# Mutating a nanobody against the divalent-cation tolerance protein CutA

The target, CutA from Cyanophyceae: MATYGIVLVTVDTQESAQEIAQALVGDRLAACVNLYPIHSVYTWEGKVEQAAEWQLIIKTDLALFPKIETALGMLHPYDVPEILAIPIHQGSEPYMAWLAHNTQSSG

The starting nanobody: QVQLVESGGGLVQAGGSLRLSCAASGFIVSIYGMGWYRQAPGKQRELVAAIKQLGRTLYGDSVKGRFTISRGNAKNTVYLQMNSLSVEDTAVYYCARTDSPRSRPLEEEGYAYWGQGTQVTVSS

The site centres on a target loop running from His76 to Val80, just after a helix that carries Gly73 and Met74. The target's strands contribute Tyr42, Trp44 and Glu53, and Asp12, Thr13 and Ser16 form a further polar patch. Numbering is sequential along each chain and follows no antibody scheme.

All structures and binding changes here are computed, and none is measured in the lab. Each round mutates the parent sequence, meaning the best design so far.

## Round 1: T98Y/S100K/R104L

In the binder's CDR3, Thr98 hydrogen-bonds to target Asp79, Ser100 rests on target Trp44, and Arg104 forms a salt bridge with target Asp12. With T98Y/S100K/R104L built in, the target is predicted to find the binder a looser partner. No reliable pose emerges. Lost polar contacts may be responsible, but the three effects cannot be separated.

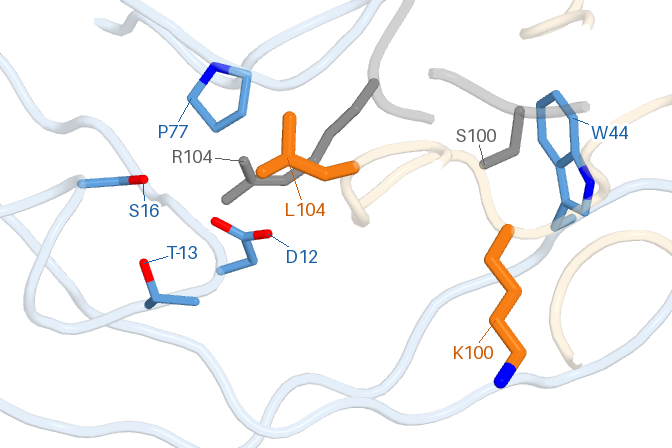
R104L and S100K with target Asp12, Ser16, Trp44 and Pro77; old side chains are gray, new ones orange and target residues blue. These views use one predicted model apiece and draw its polar contacts as dashes; the discussion ignores those that don't recur across predictions.

## Round 2: R97N

Arg97 in CDR3 forms a salt bridge with target Glu45. Bearing R97N, the binder is predicted to bind less strongly. Its placement becomes uncertain, plausibly because a short, neutral asparagine cannot replace the charge pair.

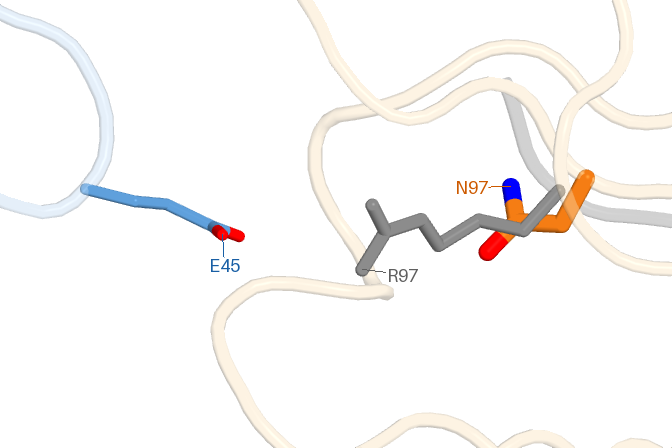
R97N with target Glu45.

## Round 3: R56I/P101V/R102I

Binder Arg56 contacts target Met74, Pro101 lies against target Trp44 and Val80, and Arg102 pairs with target Glu53 beside Tyr42 and Tyr78. With R56I/P101V/R102I, modelled binding deteriorates versus the parent sequence. There is no dependable pose to inspect, though losing the proline's rigidity or the salt bridge could matter.

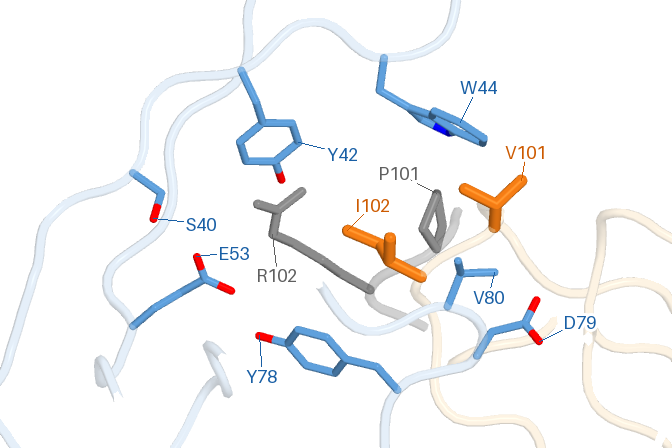
P101V and R102I laid onto the parent's pose, with target Tyr42, Trp44, Glu53, Tyr78 and Val80.

## Round 4: R56I

Arg56 in CDR2 leans on target Met74 and hydrogen-bonds to its backbone. Predicted binding with R56I alone improves, and the mutation joins the parent sequence. Ile56 sits against target Gly73, where the lack of a side chain may leave room for a compact hydrophobic group. The loss in round 3 therefore probably comes from one or both CDR3 mutations.

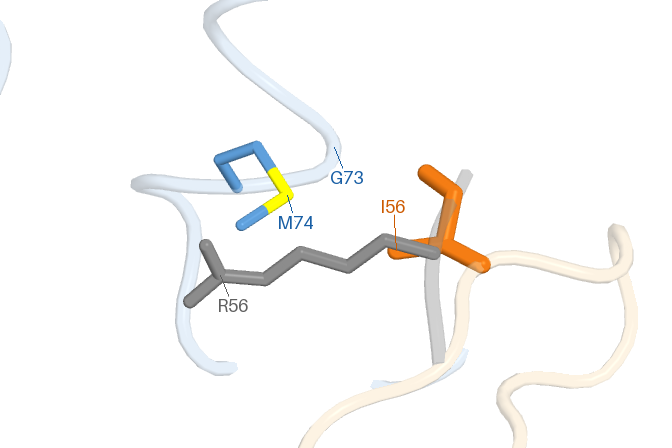
R56I with target Gly73 and Met74.

## Round 5: K52L/S100W/R102L

Lys52 in CDR2 hydrogen-bonds to the backbone of target Gly73, His76 and Tyr78. Binder Ser100 meets target Trp44, and Arg102 pairs with target Glu53. If K52L/S100W/R102L is introduced, the target is expected to find a far looser partner. The binder cannot be placed reliably. Leucine side chains supply neither charge nor hydrogen bonds, and tryptophan may crowd the site, so all three mutations are suspects.

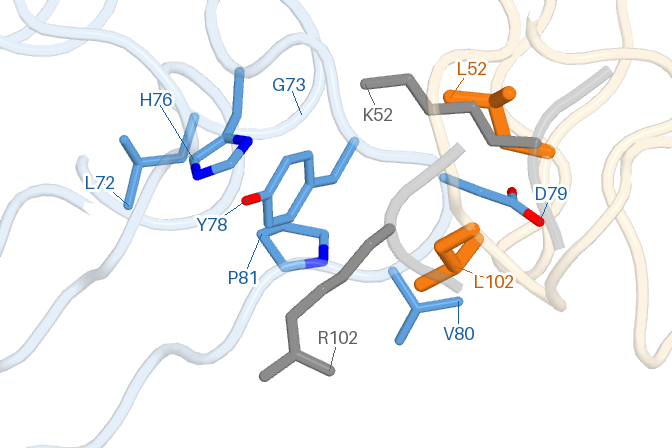
R102L and K52L laid onto the parent's pose, with target Gly73, His76, Tyr78 and Asp79.

## Round 6: R104G

Binder Arg104 pairs with Asp12, hydrogen-bonds to Ser16 and lies on Pro77, all on the target. Bearing R104G, the binder is computed to bind far less strongly, with no settled pose. Glycine removes the whole side chain and may also make CDR3 too flexible.

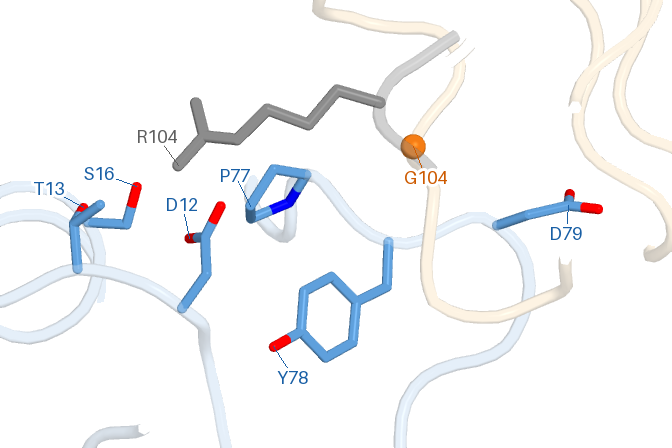
R104G with target Asp12, Thr13, Ser16 and Pro77.

## Round 7: L58F

Leu58 in CDR2 only grazes target Met74. With L58F, modelled binding improves over the parent sequence, and the mutation is kept. Phe58 packs against that methionine. The larger ring probably spans a gap that leucine leaves, and aromatic rings interact well with methionine's sulfur.

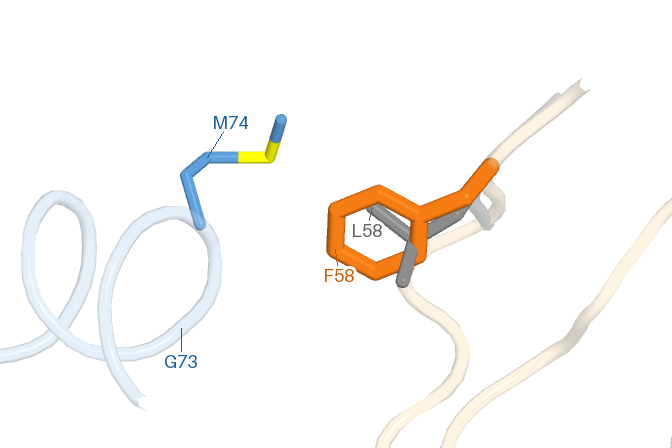
L58F with target Gly73 and Met74.

## Round 8: L54S

Leu54 in CDR2 touches target Pro81 in the starting design but has no stable contact in the current parent. Predicted binding with L54S improves, so it is carried forward. Ser54 has no lasting partner either, and the contacts do not explain the gain.

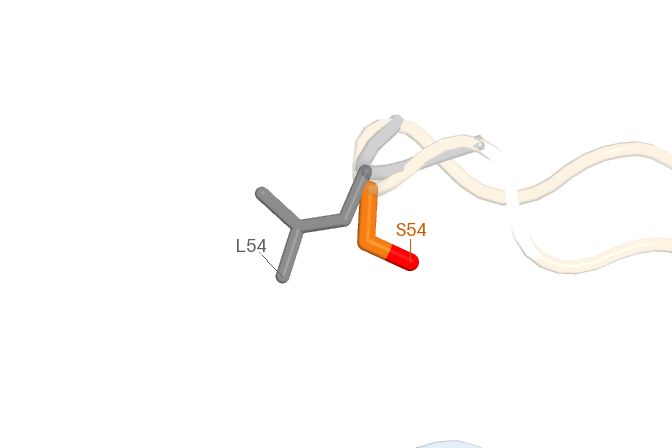
L54S, with no target residue close enough to draw.

## Round 9: Y32R/S100M/R102A

Tyr32 in CDR1 brushes target Asp79, while binder Ser100 and Arg102 still engage target Trp44 and Glu53, respectively. With Y32R/S100M/R102A built in, the target is predicted to find a much looser partner. No trustworthy pose results. Alanine cannot reproduce the arginine's salt bridge, a plausible cause that this triple mutation does not isolate.

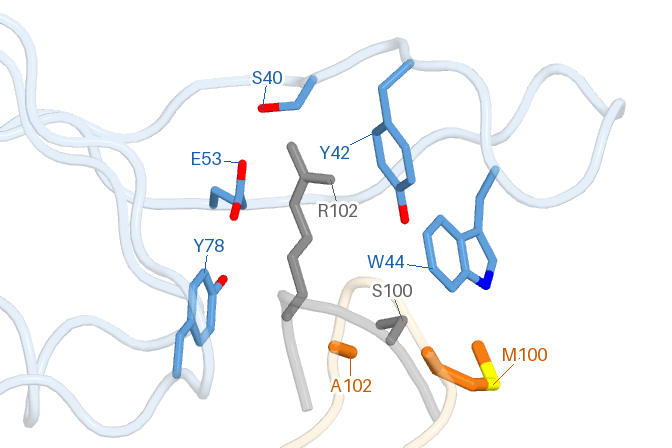
R102A and S100M laid onto the parent's pose, with target Tyr42, Trp44, Glu53 and Tyr78.

## Round 10: R104H

Binder Arg104 still reaches target Asp12, Ser16 and Pro77. Bearing R104H, the binder is predicted to bind about as strongly, and the parent keeps arginine. His104 hydrogen-bonds to target Asp12 and rests against Pro77 and Tyr78. Set beside glycine, this suggests that a polar bond plus packing can stand in for the salt bridge.

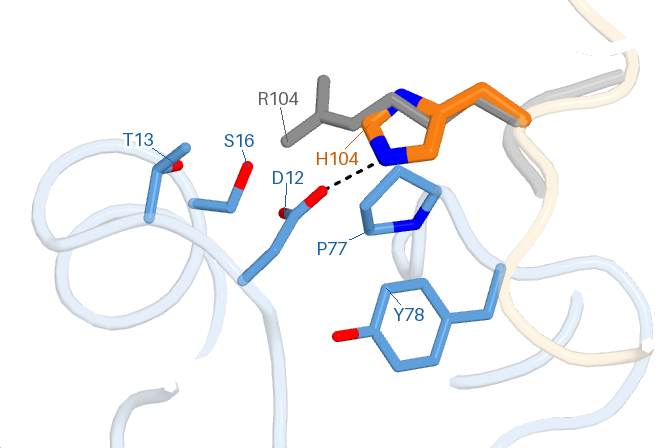
R104H with target Asp12, Ser16, Pro77 and Tyr78.

## Round 11: K52R/Q53S/P101L

Binder Lys52 bonds to the target backbone, Gln53 touches target Asp79 and Val80, and Pro101 meets those two and Trp44. With K52R/Q53S/P101L, computed binding deteriorates sharply. The new residues keep most of these contacts, but Ser53 no longer reaches target Val80. Elsewhere, binder Phe58 loses target Met74, and binder Thr98 loses its bond to Asp79. The altered side-chain sizes may together shift how the binder sits.

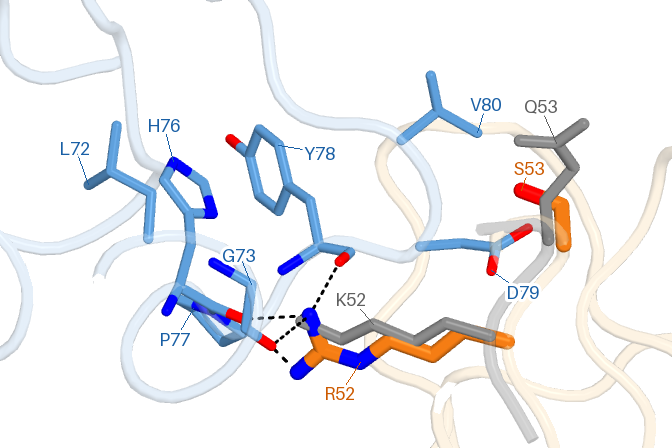
K52R and Q53S with target Gly73, His76, Tyr78, Asp79 and Val80.

## Round 12: F58V

Binder Phe58 lies against target Met74. Predicted binding with F58V worsens. Val58 makes no persistent contact, so valine, leucine and phenylalanine together suggest that this position needs reach as well as hydrophobicity.

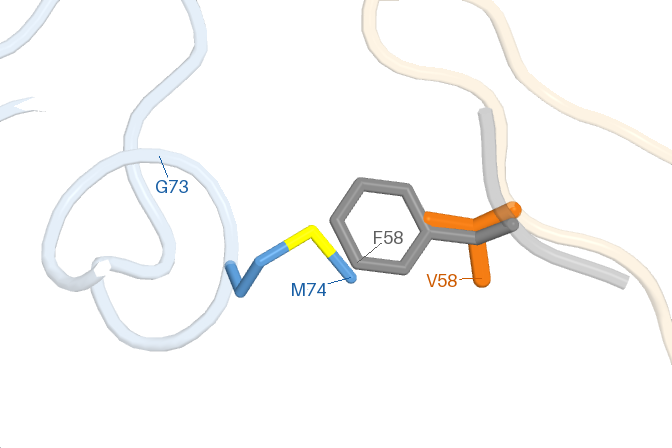
F58V with target Gly73 and Met74.

## Round 13: I28A/I31D/D99A

Ile28 and Ile31 in CDR1 have no stable target contact, and Asp99 in CDR3 sits near target Glu45. If I28A/I31D/D99A is introduced, the target is expected to find a tighter partner, and all three enter the parent sequence. Ala99 lightly touches target Trp44, while Ala28 and Asp31 remain unengaged. Relief of repulsion between two negative charges is a likely reason, but D99A is not tested alone.

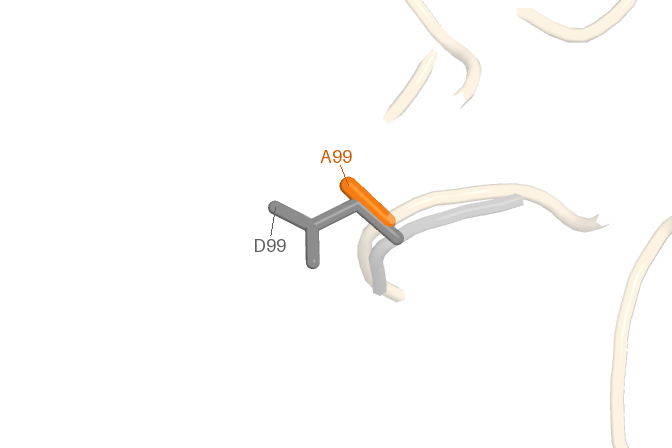
D99A, with no target residue close enough to draw.

## Round 14: S103T

Ser103 in CDR3 forms a backbone-to-backbone hydrogen bond with target Asp79. Bearing S103T, the binder is predicted to bind less strongly. Thr103 keeps that bond, so the contacts offer no explanation. Branching next to the backbone may strain the loop.

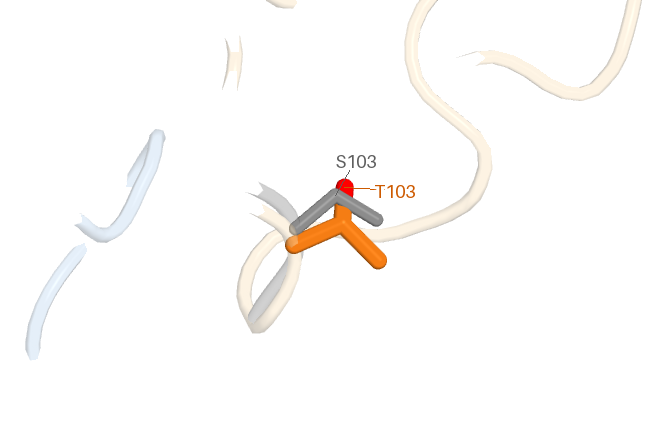
S103T, with no target residue close enough to draw.

## Round 15: I56V

Binder Ile56 rests on target Gly73. With I56V, modelled binding holds roughly steady, and the parent keeps isoleucine. Val56 only skims target Gly73 and Met74, so the gain in round 4 may owe more to replacing arginine than to close packing.

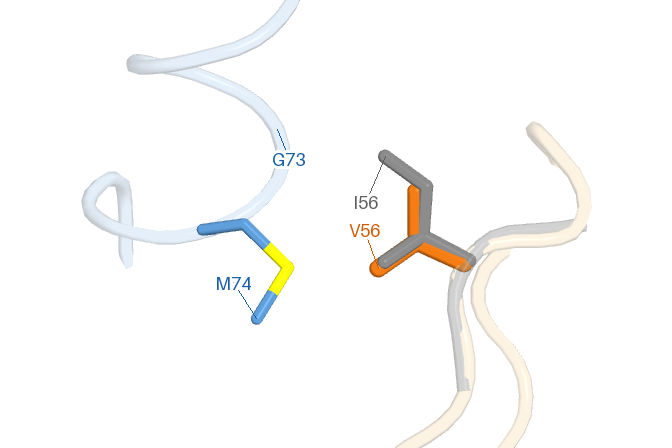
I56V with target Gly73 and Met74.

## Round 16: K52G/P101N/R104G

Binder Lys52 and Pro101 hold the target's central loop, and Arg104 bonds to target Asp12, Thr13 and Ser16. Predicted binding with K52G/P101N/R104G worsens greatly, leaving no reliable pose. R104G is costly by itself in round 6, so the share of the other two is unclear.

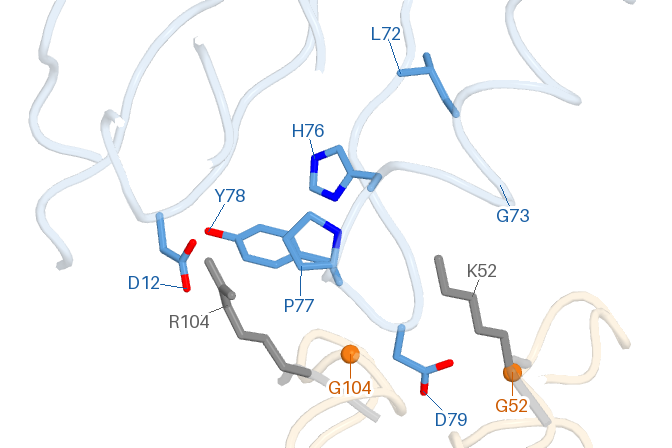
R104G and K52G laid onto the parent's pose, with target Asp12, Gly73, His76, Pro77 and Tyr78.

## Round 17: S103I

Binder Ser103 meets target Asp79 through its backbone. With S103I built in, the target is predicted to find a far looser partner. The backbone bond again survives. Isoleucine is branched like threonine but larger and nonpolar, which suggests that the loop tolerates little bulk here.

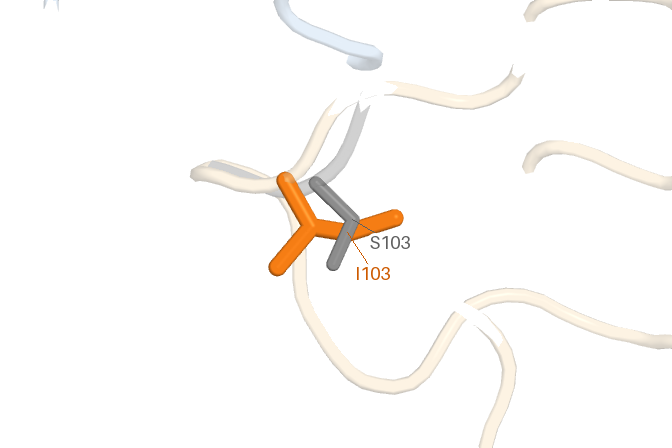
S103I, with no target residue close enough to draw.

## Round 18: R102K

Binder Arg102 lies against target Tyr42 and Tyr78 and pairs with Glu53. Bearing R102K, the binder is computed to bind with essentially unchanged strength, and arginine stays. Lys102 retains both packing and salt bridge, so either long, positive side chain appears to serve.

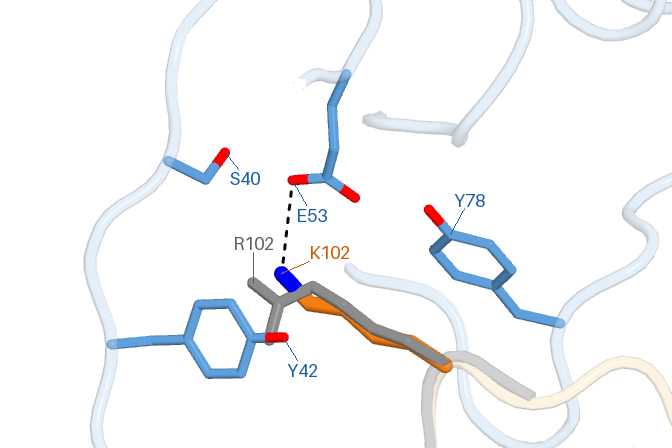
R102K with target Ser40, Tyr42, Glu53 and Tyr78.

## The final design: I28A/I31D/L54S/R56I/L58F/D99A

The best design is the parent sequence from round 13, which is predicted to bind far better than the start.

Its sequence: QVQLVESGGGLVQAGGSLRLSCAASGFAVSDYGMGWYRQAPGKQRELVAAIKQSGITFYGDSVKGRFTISRGNAKNTVYLQMNSLSVEDTAVYYCARTASPRSRPLEEEGYAYWGQGTQVTVSS

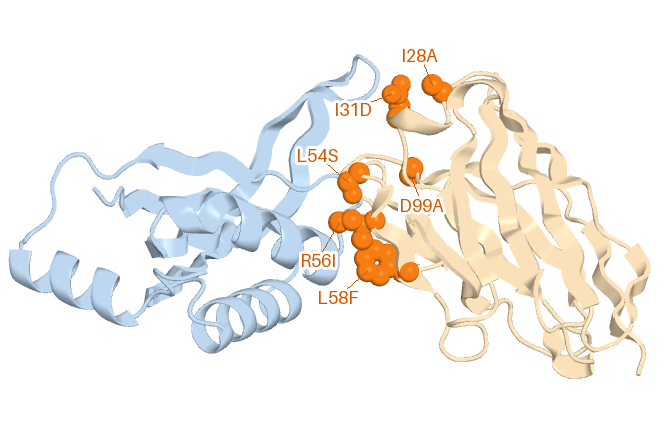
The whole final complex, with the target pale blue, the binder pale orange and side chains that differ from the start as orange spheres.

## What this target wants from a binder

The predictions favor a binder that surrounds target Asp79 with hydrogen bonds, here from Gly33, Gln53, Thr98, Pro101 and Ser103. Binder Tyr32, Ser100 and Pro101 cover target Trp44, and Lys52 bonds to the target backbone, though none of these four is varied alone.

Around that core, they favor arginine or lysine at binder position 102 to meet target Glu53, and arginine or histidine at 104 to reach target Asp12 and Pro77. Facing the target helix, phenylalanine suits position 58, and isoleucine or valine suits 56. Serine is preferred at 54 and 103, for reasons the contacts do not reveal.

The predictions argue against glycine at 104, branched side chains at 103, a short one at 58 and, at least in the starting design, asparagine at 97. Less certainly, since the evidence comes from combined mutations, they disfavor an uncharged residue at 102 and a negative charge at 99 beside target Glu45.